The target is an ArsR family transcriptional regulator from Mesorhizobium, possibly a single domain of it. The binding site spans a helical surface and the neighboring strands and loops.

Target sequence: MNLSQLSSDLDKAFASLADPTRRAILERLTHEGEVAVGELAERFPTSLTAVIKHIDVLCDAGLVRRTRRGRNVCCSLVPAPMAEAKAWLERNLAFWNSSFDRLGEIVDGDKE

Starting nanobody (VHH) sequence: QVQLVESGGGVVQPGRSLRLSCAASGSTDDIRVMGWYRQAPGKQRELVASINVGYGRPNYADSVKGRFTISRDNSKNTMYLQMNSLKPEDTAVYYCYAIVFEDDDGGYVESVKYWGQGTQVTVSS

Predicted starting complex, target first:
Amino acid sequence: MNLSQLSSDLDKAFASLADPTRRAILERLTHEGEVAVGELAERFPTSLTAVIKHIDVLCDAGLVRRTRRGRNVCCSLVPAPMAEAKAWLERNLAFWNSSFDRLGEIVDGDKE
Amino acid sequence: QVQLVESGGGVVQPGRSLRLSCAASGSTDDIRVMGWYRQAPGKQRELVASINVGYGRPNYADSVKGRFTISRDNSKNTMYLQMNSLKPEDTAVYYCYAIVFEDDDGGYVESVKYWGQGTQVTVSS
Repeated sequence: MNLSQLSSDLDKAFASLADPTRRAILERLTHEGEVAVGELAERFPTSLTAVIKHIDVLCDAGLVRRTRRGRNVCCSLVPAPMAEAKAWLERNLAFWNSSFDRLGEIVDGDKE
Repeated sequence: QVQLVESGGGVVQPGRSLRLSCAASGSTDDIRVMGWYRQAPGKQRELVASINVGYGRPNYADSVKGRFTISRDNSKNTMYLQMNSLKPEDTAVYYCYAIVFEDDDGGYVESVKYWGQGTQVTVSS
């Protein structure tokens, strides 16, 4: 995995999360598991076209997949890209927490 | 694949009506949404109306609500746009549009968009 490809994947993941409707779609899929696209769309006040566009963005980011279930097409979560975004945040949060803890140690160590 | 052919455009006076048709052929069983976009000269293509296949739930741009009606016939291969109380600002090329769910190589489903070639609507005195 090269750095350019990893950065592009993270960009898509974060960009896909920067919309309240897309976050709501992900939350419903988390709670309900696999949901037909038509049923998912009826739970939002927007058109089916607009919901499909949101789902397309989530699919392009690798967070959601569509599968055929008989006559229906259903959506479900794909956790791996979300896990990479989570890991990135955790590494950077841990850095700041560690740096903050080191600052505290320097201050305490100076007293000794 | 899906092919879309529009018809019914023309030149009409303000206040009159036109009915556009869009005939779909090919793999039409997988169509999920059909609708209309329009593009006036020098402007971006904008949504006019769309309808869900199956439930028949229409959606309209604010500028056409109450004047335009989108529908499908019982065959579900042809969509119509009834345009009443036409105004000069409705002048545009109108494009039929479809969203189709198609299988990909990985065993999943992708959303594919298809467009017609467009039909001219001109509203002028």

Numbering is sequential along each chain, not by an antibody scheme. All structures and binding effects here are computed, not measured.

The target's helices contribute Val37, Glu42, Leu48, Thr49, Ile52 and Asp56; its strands Arg65, Arg66, Thr67, Arg68 and Val73; and its loops Ser47 and Arg71. Every mutation is made in the nanobody, and each variant is compared with the current lead, initially the starting design.

Problem: What does F101S, in CDR3, do to the complex?

Solution: It is predicted to destabilize it greatly. The binder's Phe101 packs against target Val37, Ile52, Arg66 and Val73 and hydrogen-bonds to Arg68 through the backbone. Serine yields no reliable pose, probably because it is too small and polar to cover this patch.

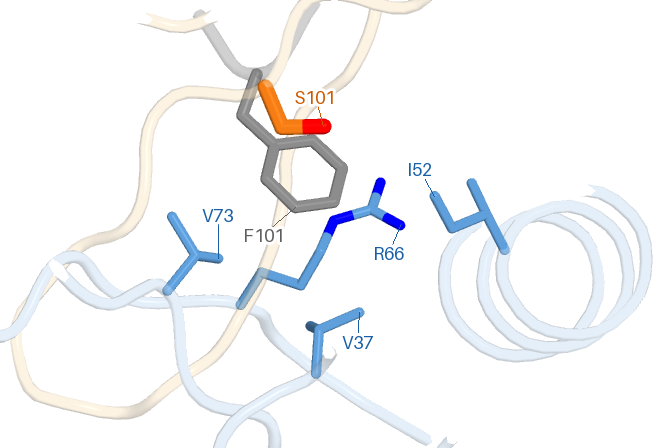
F101S laid onto the lead's pose near target Val37, Ile52, Arg66 and Val73, with the old side chain gray, the new one orange and target residues blue. Here and below, any dashes link polar atoms that lie close in one sampled model; the discussion ignores those that don't recur across predictions.

Problem: How does F101H, which keeps a ring at this position, compare?

Solution: It ranks far worse, and cannot be placed on the target with confidence. Histidine's smaller, polar ring is likely a poor partner for the target's valines and isoleucine.

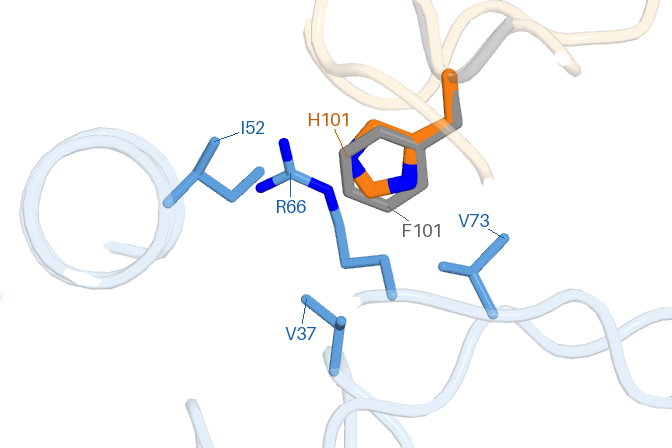
F101H with target Val37, Ile52, Arg66 and Val73.

Problem: What happens with F101V, a nonpolar replacement?

Solution: This variant is expected to be a much weaker binder, again without a dependable pose. Hydrophobicity alone seems insufficient, as valine lacks the reach to span the patch.

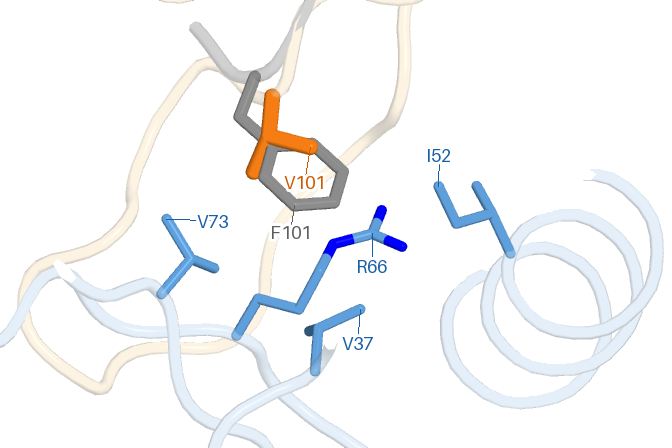
F101V laid onto the lead's pose, with target Val37, Ile52, Arg66 and Val73.

Problem: How does S50D, in CDR2, affect binding?

Solution: It is predicted to strengthen binding. Ser50 only grazes target Thr49, whereas Asp50 hydrogen-bonds to it, plausibly because a carboxylate reaches farther and readily accepts a hydrogen bond. This variant becomes the current lead.

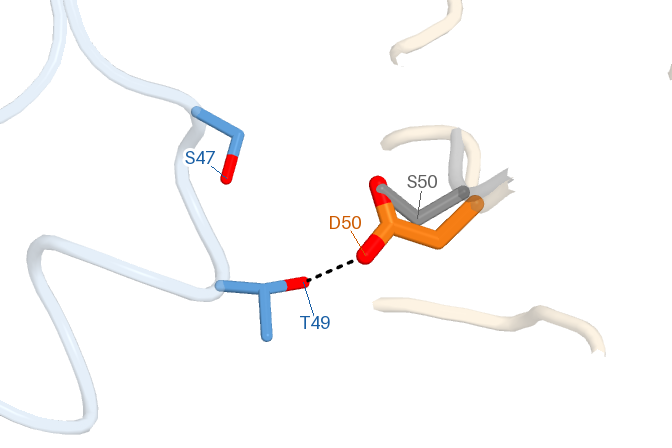
S50D with target Ser47 and Thr49.

Problem: What is the effect of V33D, in CDR1?

Solution: It is computed to be highly unfavorable. Val33 rests against target Leu48, and with aspartate no credible pose emerges. Burying a charge against leucine probably costs hydration with nothing in return.

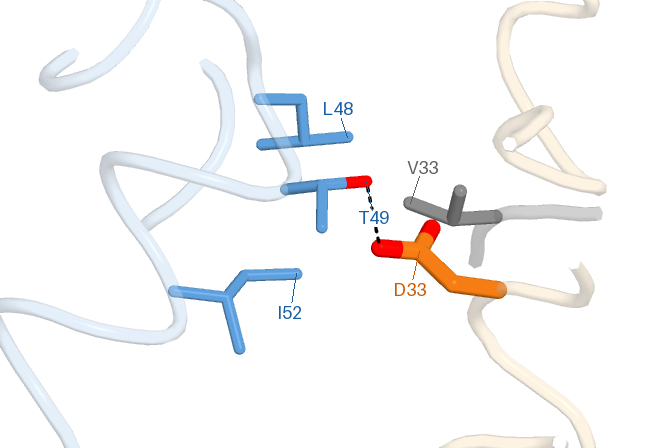
V33D with target Leu48, Thr49 and Ile52.

Problem: Where does E110D, in CDR3, rank?

Solution: It ranks about level with the current lead, which is retained. Both acids merely brush target Arg66, so shortening the side chain keeps the charge and disturbs little.

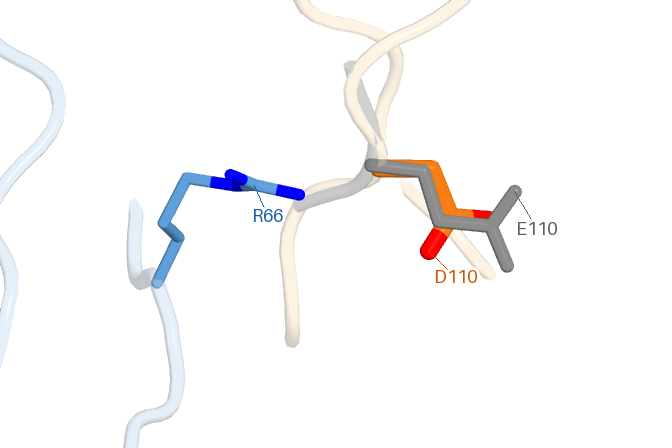
E110D with target Arg66.

Problem: What follows from Y55F, in CDR2?

Solution: Predicted binding is essentially unchanged. Neither ring makes a lasting contact with the target, so the tyrosine hydroxyl appears dispensable. The mutation is not kept.

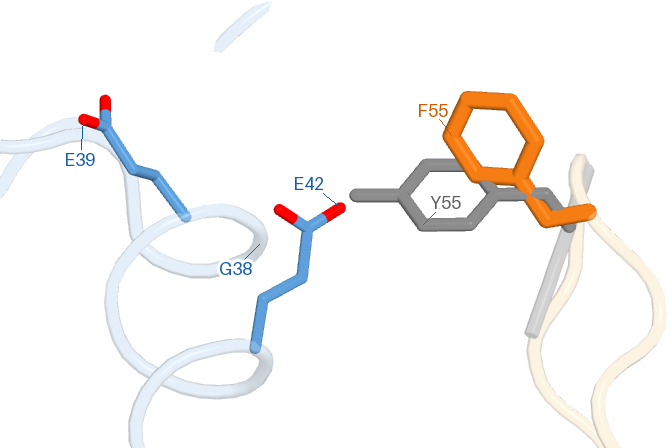
Y55F with target Gly38, Glu39 and Glu42.

Problem: How does the complex respond to V109L, in CDR3?

Solution: The mutation is predicted to destabilize it. Like valine, Leu109 forms a backbone-to-backbone hydrogen bond with target Arg66 and packs against Arg66, Thr67, Arg68 and Val73. However, the binder's Phe101 loses its backbone hydrogen bond to Arg68 while regaining contact with Arg66, which it lacks in the current lead. The larger side chain may nudge this neighbor out of position.

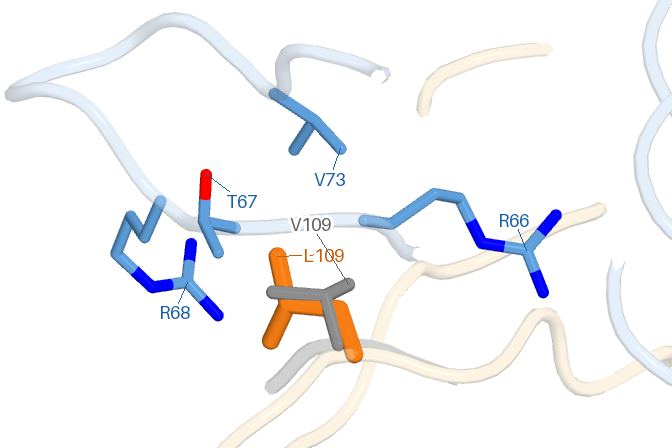
V109L with target Arg66, Thr67, Arg68 and Val73.

Problem: What does N59Q, in CDR2, change?

Solution: Its computed effect is about neutral. Gln59 keeps asparagine's packing against target Ser47 and adds a hydrogen bond to it, but the binder's Ser111 loses its hydrogen bond to target Asp56. Gain and loss may cancel, and the current lead stands.

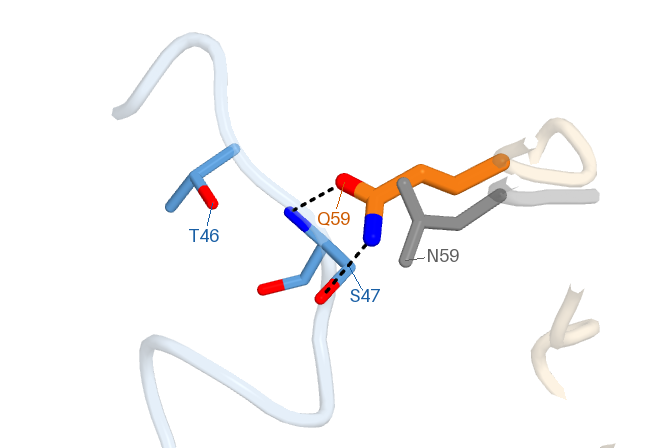
N59Q with target Thr46 and Ser47.

Problem: How does F101Y, which adds a hydroxyl to the CDR3 ring, fare?

Solution: It is predicted to weaken binding. Tyr101 retains target Val37, Val73 and the backbone hydrogen bond to Arg68, but trades Ile52 for Arg66. The binder's Ile99 also loses its packing against target Thr49. The hydroxyl perhaps shifts the ring away from the helix.

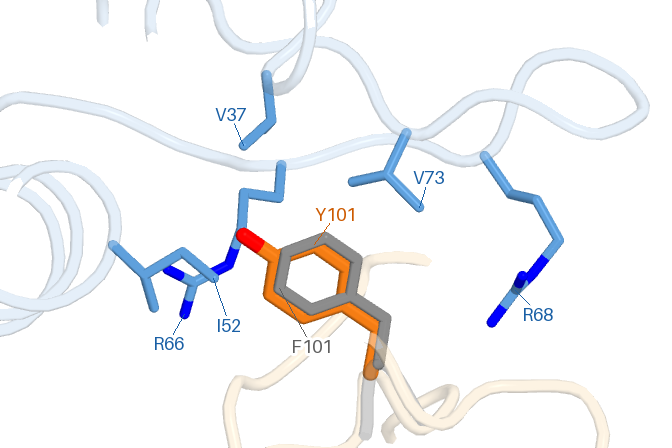
F101Y with target Val37, Ile52, Arg66, Arg68 and Val73.

Problem: What is the result of E102W, in CDR3?

Solution: The variant ranks worse. Glutamate and tryptophan both make only glancing contact with target Arg68, and the binder's Asp103 gains packing against that arginine. These contacts do not explain the decline, though removing a negative charge near an arginine could contribute.

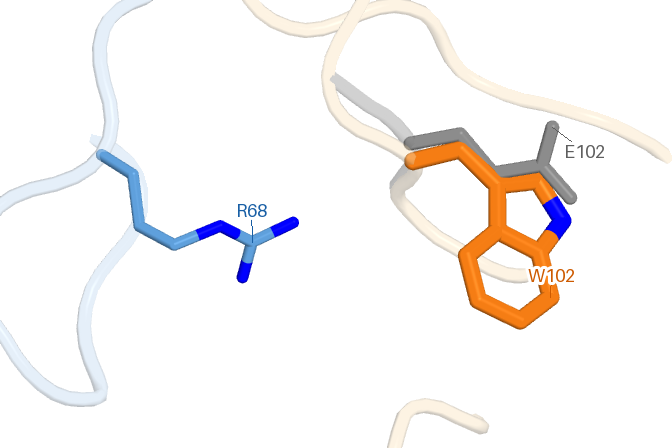
E102W with target Arg68.

Problem: What does V33W do in CDR1?

Solution: It is predicted to weaken binding sharply. In place of valine's contact with target Leu48, there is no trustworthy pose. Tryptophan is probably too bulky; together with V33D, this suggests that the position needs a side chain both compact and nonpolar.

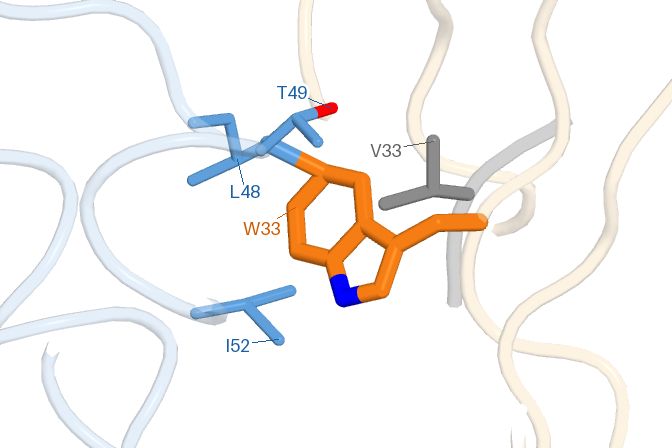
V33W with target Leu48, Thr49 and Ile52.

Problem: How does D103Q, in CDR3, compare with the current lead?

Solution: It is expected to be a weaker binder. Asp103 forms a salt bridge with target Arg68, while neutral Gln103 holds no steady contact. The binder's Tyr108 also loses its packing against target Arg66. The missing charge pair is the likeliest cause.

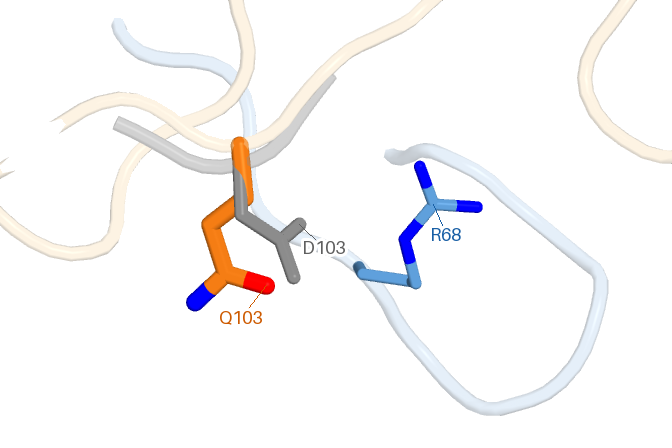
D103Q with target Arg68.

Problem: What happens when F101R puts a positive charge in CDR3?

Solution: The change is computed to be strongly unfavorable. No convincing pose replaces phenylalanine's packing against target Val37, Ile52 and Val73. Arginine presumably suits neither that nonpolar surface nor the target's nearby arginines.

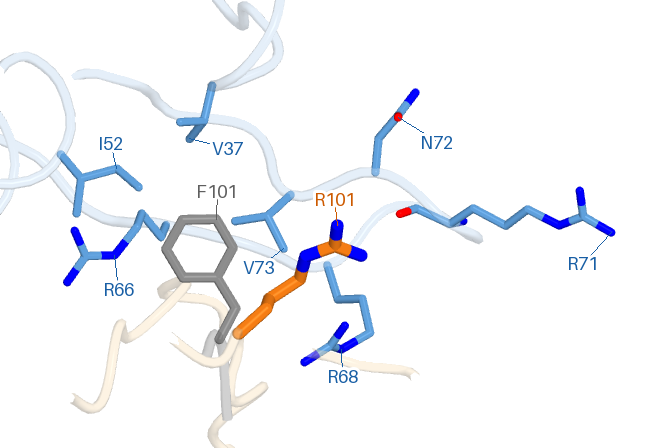
F101R laid onto the lead's pose, with target Val37, Ile52, Arg66, Arg68, Arg71, Asn72 and Val73.

Problem: What effect does K113R, in CDR3, have?

Solution: It leaves predicted stability about the same. Lys113 scarcely reaches target Asp56, whereas Arg113 forms a salt bridge with it. Such pairs can add little when water competes for both charges, which may apply here. The mutation is not carried forward.

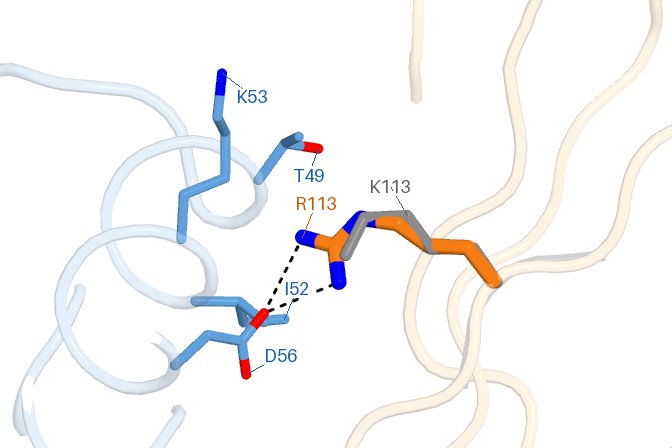
K113R with target Thr49, Ile52, Lys53 and Asp56.

Problem: How is I99H, in CDR3, ranked?

Solution: It ranks far worse. Ile99 packs against target Thr49 and Ile52, but His99 keeps only Ile52. A flat, polar ring probably fits this helical surface less well than a branched hydrocarbon.

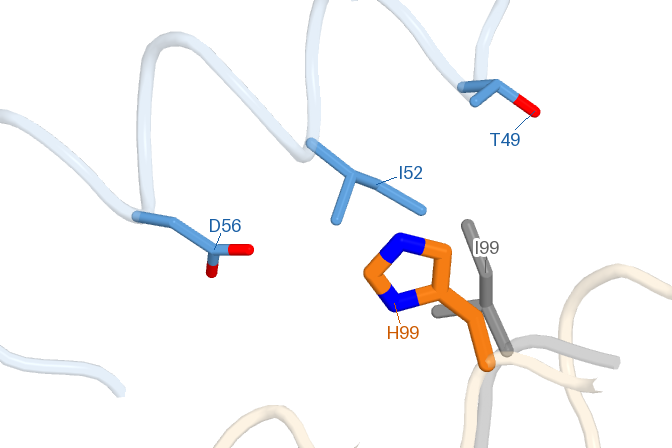
I99H with target Thr49, Ile52 and Asp56.

Problem: What does D50G, in CDR2, do to binding?

Solution: It is predicted to weaken binding greatly. Glycine has no side chain to hydrogen-bond with target Thr49 and makes no persistent contact, and the binder's Ile99 loses its packing against Thr49 too. Together with S50D, this suggests that Asp50 helps secure this part of the interface.

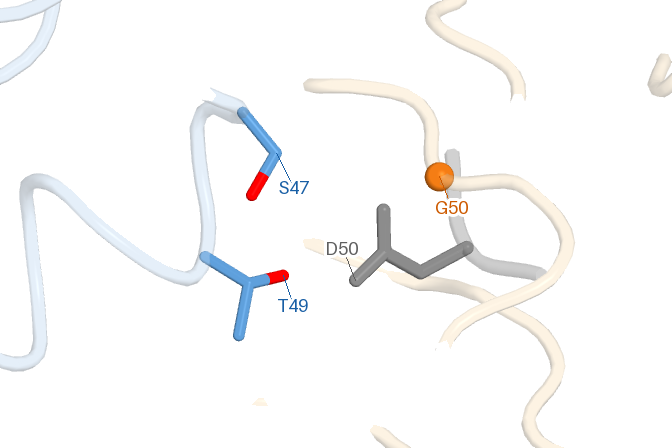
D50G with target Ser47 and Thr49.

Problem: What is the outcome of Y55N, in CDR2?

Solution: It is predicted to stabilize the complex. Tyr55 has no stable target contact, and Asn55 only skims target Glu42, so the contacts do not account for the gain. Since phenylalanine changes little, a smaller polar residue may simply suit this loop better than an aromatic ring. This variant becomes the current lead.

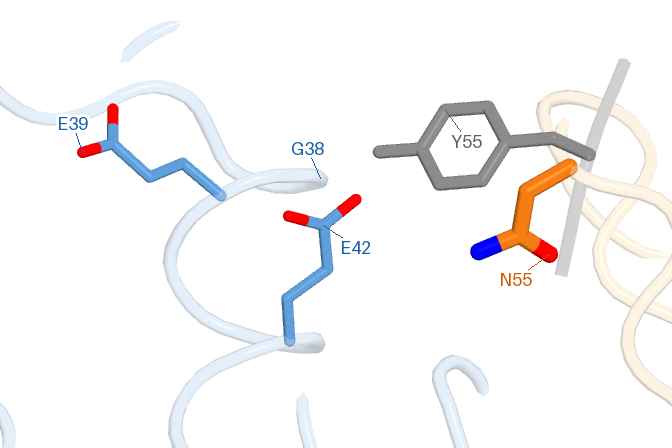
Y55N with target Gly38, Glu39 and Glu42.

The best design overall carries S50D/Y55N. It ranks far better than the starting design, although its predicted interface is only moderately confident.

Final sequence: QVQLVESGGGVVQPGRSLRLSCAASGSTDDIRVMGWYRQAPGKQRELVADINVGNGRPNYADSVKGRFTISRDNSKNTMYLQMNSLKPEDTAVYYCYAIVFEDDDGGYVESVKYWGQGTQVTVSS

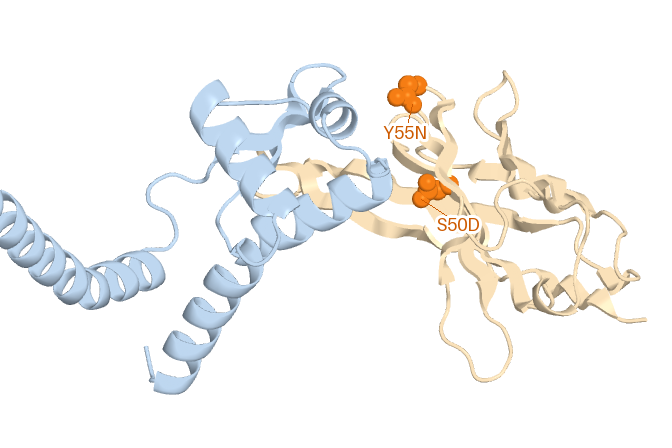
The final complex, with the target pale blue, the binder pale orange and the side chains that differ from the start as orange spheres.

Against this target, the predictions favor a closely fitted nonpolar center. The binder's Phe101 covers target Val37, Ile52 and Val73, and outranks every replacement tried, with tyrosine costing least. Ile99 supplies branched packing against target Thr49 and Ile52, and a compact Val33 meets target Leu48. Valine is preferred to leucine at binder position 109, where the backbone pairs with the target's strand.

Around that center, the predictions favor well-placed acids: binder Asp50 for a hydrogen bond to target Thr49, and Asp103 for a salt bridge to target Arg68. Asparagine is preferred to tyrosine at binder position 55, for uncertain reasons. The binder's Asp30, Asn52 and Tyr108 also contact target Arg68, Leu48 and Arg65, respectively, but their importance is untested.

The predictions argue against polar or charged replacements at binder positions 33, 99 and 101, extra bulk at 33 or 109, a smaller side chain at 101, and giving up the acids at 50, 102 or 103. Conservative swaps at 59, 110 and 113 are tolerated, but even those that add a hydrogen bond or salt bridge bring no clear computed gain.